Researcher: How does an antibody grip a mostly polar patch of helices and loops, where charged side chains and exposed backbone need new partners if they give up water? The target is a helix-turn-helix transcriptional regulator from Paracoccaceae, possibly just one domain of it.

Target sequence: MSQKTSELFASMGARLAITRNEIGLSQAGMAEALGVSHRAYHSYEKGQRGLPVETLVALHDRFQVDLMWILLGNRSARVEHDLKALEEFEVALDTYLAKQGIKLKTEKRGAIAARWYRSFLQGKPIEMDDVHTWIELLTE

Starting antibody Fv: VH: EVQLVESGAEVKKPGSSVKVSCKASGGSLSNSIITWVRQAPGQGLEWVGGFYFSDGRPNYAQKFQGRVTITADESTSTAYMELTSLTSEDTAVYYCARDDFDGDIPMAPWGQGTLVTVSS VL: DIQLTQSPSSLSASVGDRVTITCQASQDVDDNLNWYQQKPGKAPNLLIYDADKLHTGVPSRFRGSGSGTDFTFTISSLQPEDIATYYCQQDERDPLTFGQGTRLEIK

Modeller: Every structure and outcome here comes from a structure prediction model, without experimental confirmation. Numbering runs sequentially along each chain, and antibody residues are marked heavy or light. The starting antibody, our first parent, has no reliable placement on the target.

Researcher: What does heavy S54R do in CDR-H2?

Modeller: It is predicted to diminish binding. A long, positive side chain replaces a small hydroxyl, but neither version docks convincingly, so contacts offer no explanation.

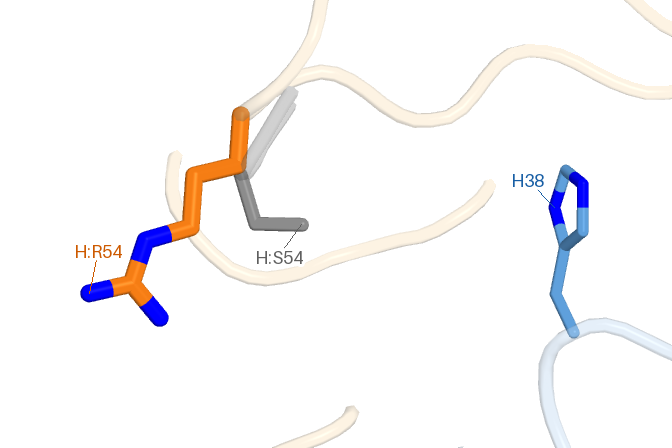
Heavy S54R is shown with target H38, with the old side chain gray, the new one orange and the target blue. Throughout, dashed lines are the polar contacts of just the one model drawn; the text counts only contacts that most of the models share.

Researcher: And heavy Y52F in CDR-H2 with heavy D104S in CDR-H3?

Modeller: Predicted binding diminishes. The pair removes a hydroxyl and a negative charge, and the antibody's position stays uncertain.

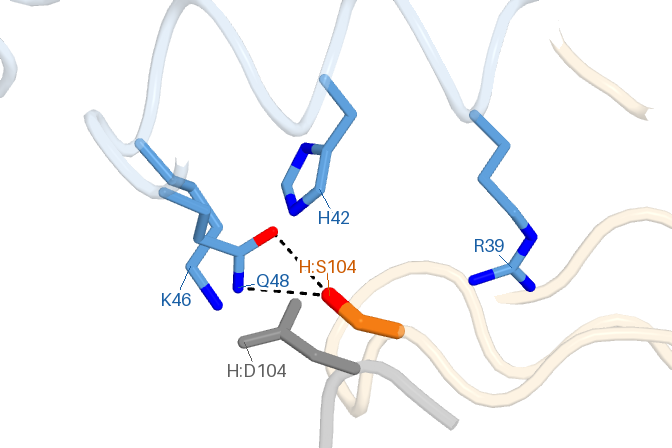
Heavy D104S is shown with target R39, H42, K46 and Q48.

Researcher: What about heavy D100E in CDR-H3 with light D91I in CDR-L3?

Modeller: Predicted binding is essentially unchanged, so the parent stays. Contacts do emerge: the backbone of heavy E100 hydrogen-bonds to target R39, and that of light I91 to target S37. Neither bond uses the new side chain.

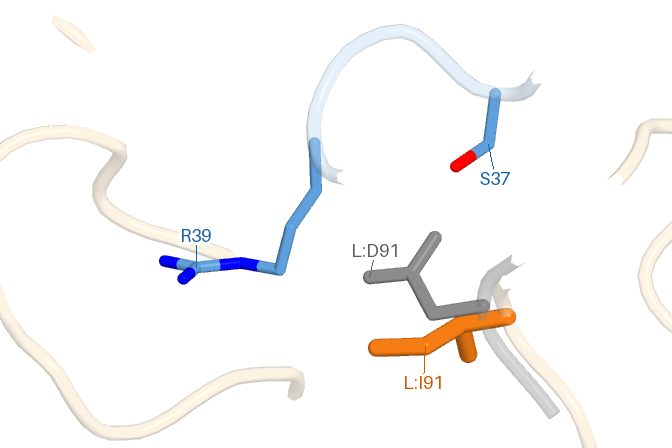
Light D91I is shown with target S37 and R39.

Researcher: How does heavy P106Q fare in CDR-H3?

Modeller: It is predicted to diminish binding. Replacing proline can loosen a loop, but without a dependable pose that is only a guess at the cause.

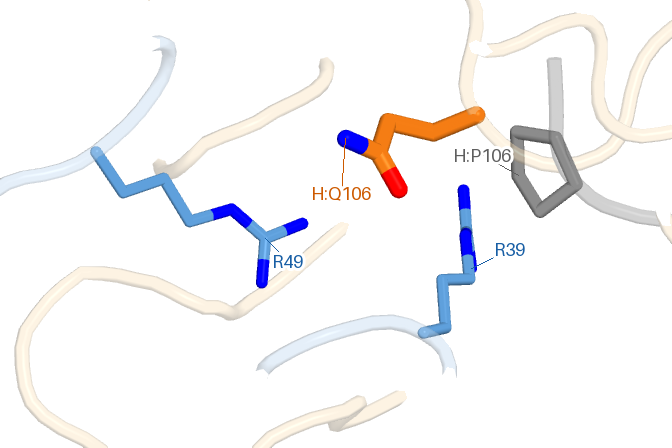
Heavy P106Q is shown with target R39 and R49.

Researcher: Suppose CDR-H2 takes heavy Y52L and heavy S54N.

Modeller: The model expects diminished binding. An aromatic ring goes and an amide arrives, with no settled interface to judge either by.

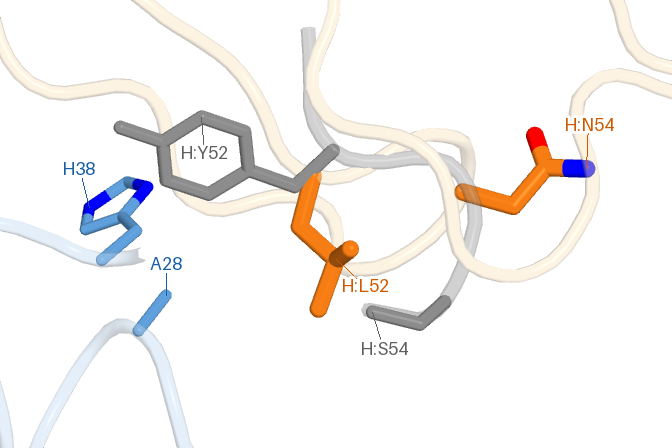
Heavy Y52L and S54N are shown with target A28 and H38.

Researcher: And heavy Y52S with heavy R57L, in the same loop?

Modeller: That is also predicted to diminish binding, with docking unresolved. Every replacement of heavy Y52 so far fares worse, though always alongside another mutation.

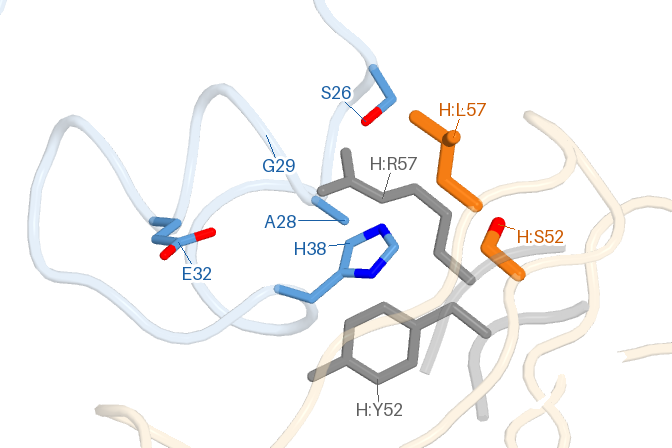
Heavy Y52S and R57L are shown with target S26, A28, G29, E32 and H38.

Researcher: What if heavy R57S joins heavy D99W and D104Y in CDR-H3, plus light R93L in CDR-L3?

Modeller: Binding is predicted to diminish. These mutations trade charges for neutral, mostly bulky side chains, and no trustworthy pose results.

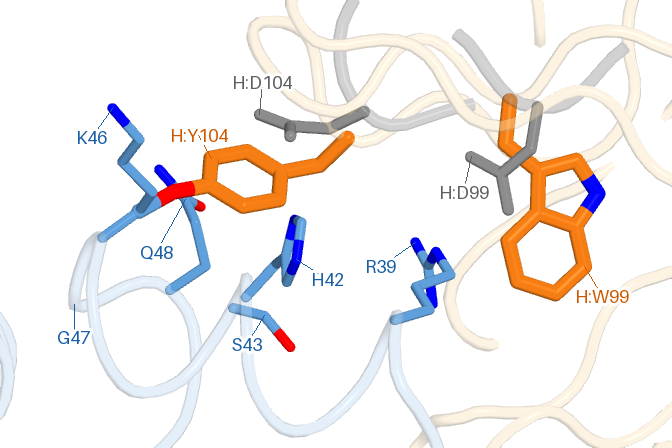
Heavy D104Y and D99W are shown with target R39, H42, S43, K46, G47 and Q48.

Researcher: And light R93T alone?

Modeller: It diminishes predicted binding. The arginine may therefore be useful, though no reliable contacts show why.

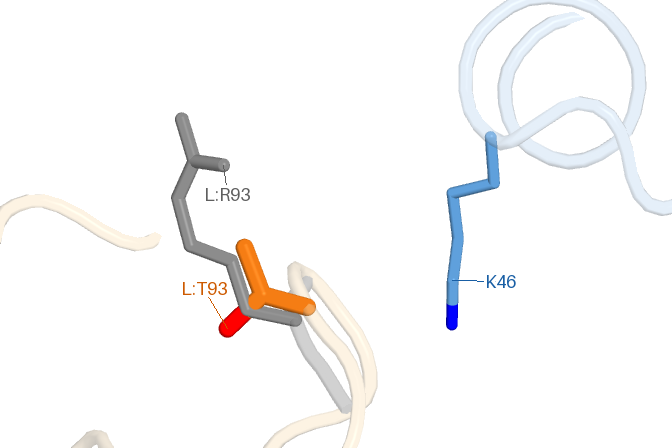
Light R93T is shown with target K46, with the old antibody superimposed on the new pose.

Researcher: What of heavy D55L in CDR-H2 with light D94L in CDR-L3?

Modeller: This design is predicted to diminish binding. Leucine is roughly aspartate's shape but lacks its charge and side-chain hydrogen bonding. The placement remains too uncertain to say whether that matters.

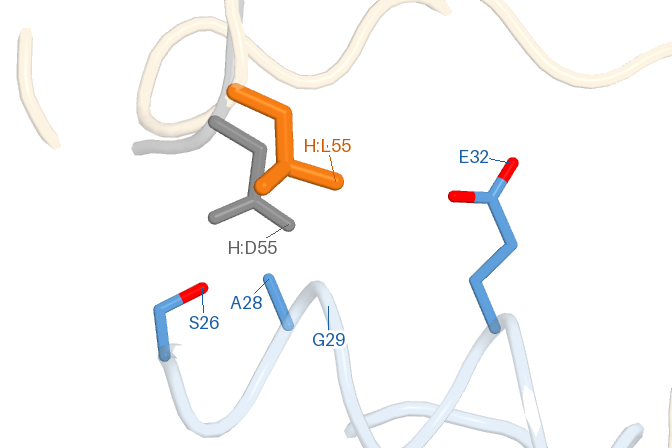
Heavy D55L is shown with target S26, A28, G29 and E32, with the old antibody overlaid on the new pose.

Researcher: How about heavy R57W with light D91Y, R93T and D94W?

Modeller: Expected binding diminishes. The added rings in CDR-H2 and CDR-L3 bring no defined interface, and the original parent stays.

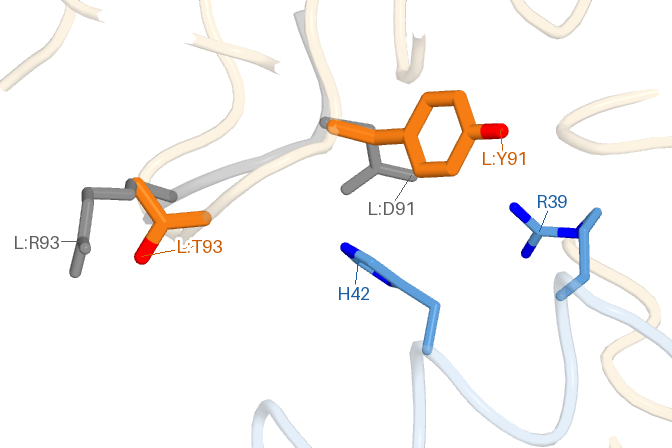
Light D91Y and R93T are shown with target R39 and H42, with the old antibody overlaid on the new pose.

Researcher: What does light E92Y do in CDR-L3?

Modeller: It is predicted to boost binding greatly, and this design becomes the parent. Where the glutamate version has no reliable pose, light Y92 rests against target P52 and forms a backbone-to-backbone hydrogen bond with target S37. Any residue has that backbone, so the likely advantage is a ring that covers nonpolar surface and helps seat the loop. Burying glutamate there would be costly.

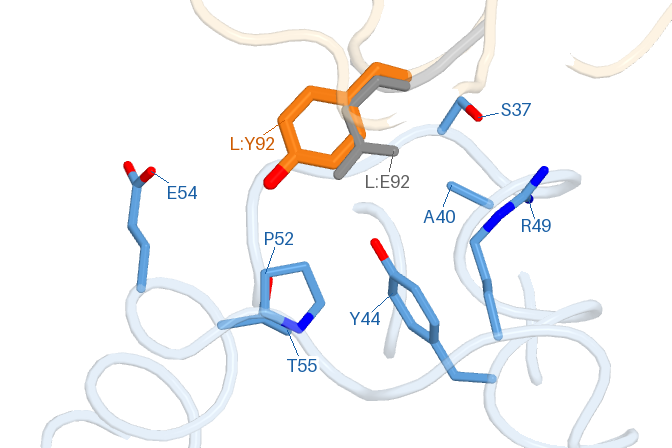
Light E92Y is shown with target S37, A40, Y44, R49, P52, E54 and T55.

Researcher: On that parent, what about heavy N31D in CDR-H1, heavy F101S in CDR-H3, light D30L in CDR-L1 and light Y49R in the framework?

Modeller: Together they are predicted to boost binding, and all carry forward into a new parent. Heavy position 31 goes from no stable contact to grazing target H42 and K46, bringing an acid near a lysine. Heavy F101 lies against target H38 and H42, whereas the serine only brushes K46. Light D30 skims target R49, while the leucine presses against P52, a suitable nonpolar partner. Light position 49 loses its faint contact with target R39.

The pose also shifts. Heavy I33 moves from target H38 to H42, and heavy D55 loses a hydrogen bond to target S26. Heavy Y52 leaves target A28 to lie against R39 and hydrogen-bond to its backbone. No single mutation can take the credit.

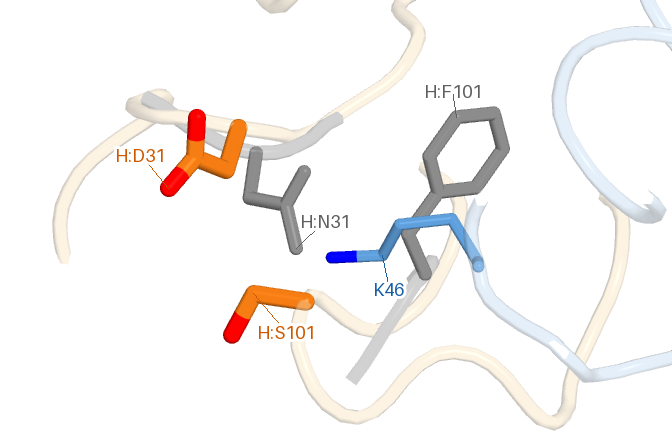
Heavy F101S and N31D are shown with target K46, with the old antibody superimposed on the new pose.

Researcher: What happens with heavy D55V and, in CDR-L2, light D50W?

Modeller: They are predicted to diminish binding. Heavy D55 hydrogen-bonds to target H38 and the backbone of Q27 and A28, while valine merely sits against Q27 and A28. Light D50 forms a salt bridge with target R49, which tryptophan reduces to packing. Heavy Y52 also loses its hold on target R39, and heavy I33 on H42. Gains elsewhere, including a salt bridge from heavy D31 to target K46, apparently cannot compensate.

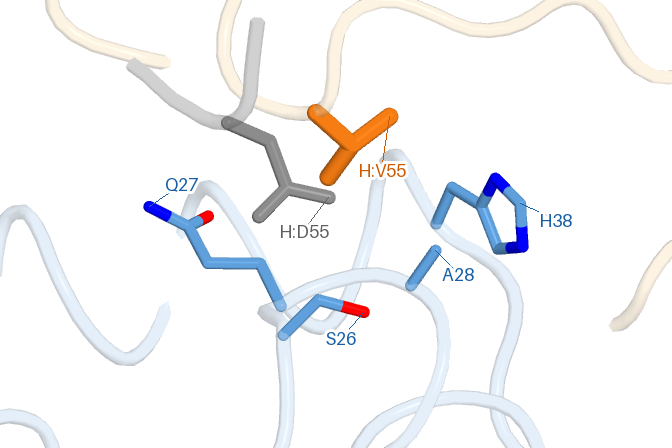
Heavy D55V is shown with target S26, Q27, A28 and H38.

Researcher: And heavy I33S in CDR-H1 with heavy D55L?

Modeller: Predicted binding diminishes sharply, so the parent stands. Heavy I33 nestles against target R39 and H42, but serine keeps no lasting contact. Leucine at heavy 55 touches target Q27 and A28 without aspartate's hydrogen bonds. Heavy Y52 stops packing against target R39, and a new salt bridge from heavy R57 to target E32 does not rescue the design. Losing both nonpolar packing and a polar anchor plausibly explains the drop.

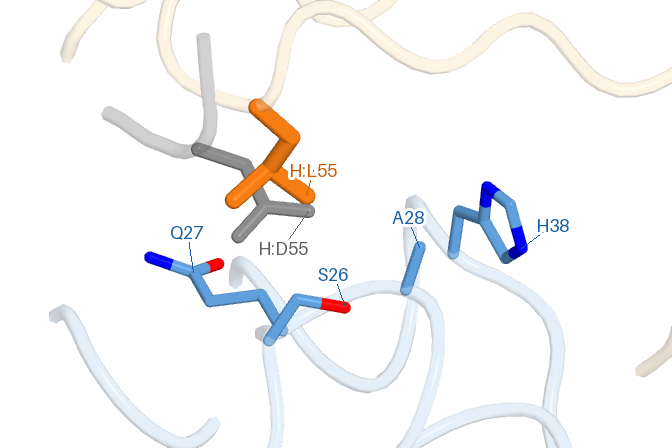
Heavy D55L is shown with target S26, Q27, A28 and H38.

Researcher: What about heavy S54A with heavy P106Q?

Modeller: The pair is predicted to boost binding, and both mutations are kept. Heavy S54 hydrogen-bonds to target Q27, whereas alanine only brushes Q27 and H42. Heavy P106 grazes target R39, and glutamine has no persistent contact. These losses do not explain the gain. Heavy P106Q alone fares worse on the original parent, so either its effect depends on context or the alanine outweighs it.

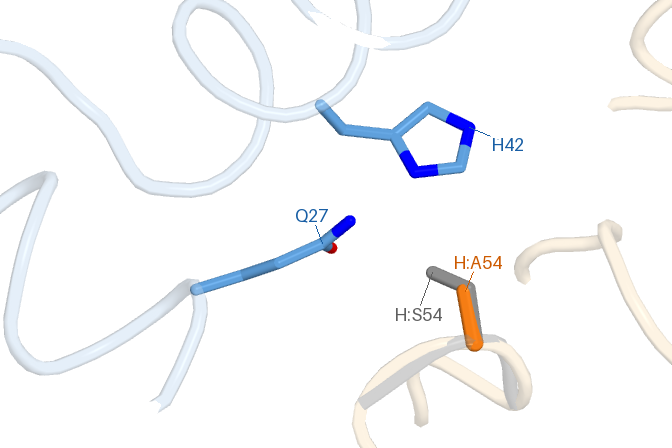
Heavy S54A is shown with target Q27 and H42.

Researcher: Which design is best overall?

Modeller: That last one, with a confidently modelled interface and far better predicted binding than the start. It carries heavy N31D, S54A, F101S and P106Q, and light D30L, Y49R and E92Y.

Final antibody: VH: EVQLVESGAEVKKPGSSVKVSCKASGGSLSDSIITWVRQAPGQGLEWVGGFYFADGRPNYAQKFQGRVTITADESTSTAYMELTSLTSEDTAVYYCARDDSDGDIQMAPWGQGTLVTVSS VL: DIQLTQSPSSLSASVGDRVTITCQASQDVLDNLNWYQQKPGKAPNLLIRDADKLHTGVPSRFRGSGSGTDFTFTISSLQPEDIATYYCQQDYRDPLTFGQGTRLEIK

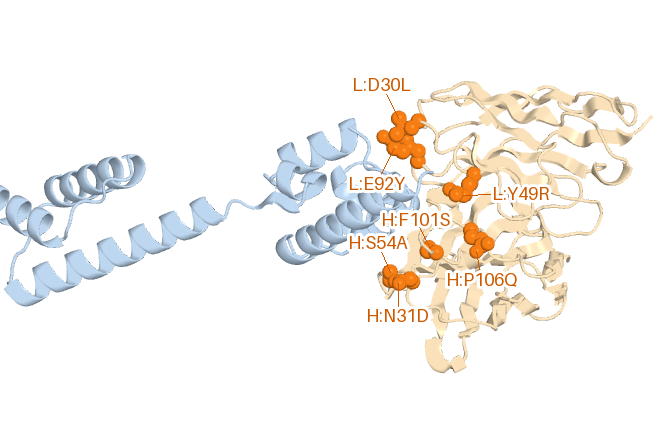
The final complex shows the target in pale blue, the antibody in pale orange and side chains that differ from the start as orange spheres.

Researcher: So what does this target want from a binder?

Modeller: The predictions favor aspartates facing its positive charges: heavy D99 at target R39, heavy D31 at K46, and light D50 and D91 at R49. They also favor partners for its backbone, with heavy D55 bonding to target Q27 and A28, and light positions 92 to 94 to the stretch from G35 to H38.

Nonpolar packing is favored in particular places: heavy I33 and Y52 against target R39 and H42, light L30 against P52, and tyrosine at light 92, which in the final pose lies against target V36. That tyrosine is the only gain traced to a single mutation.

The predictions argue against glutamate at light 92. More tentatively, because these changes come in combinations, they argue against shrinking heavy I33, replacing heavy Y52, or swapping heavy D55 or light D50 for hydrophobic residues.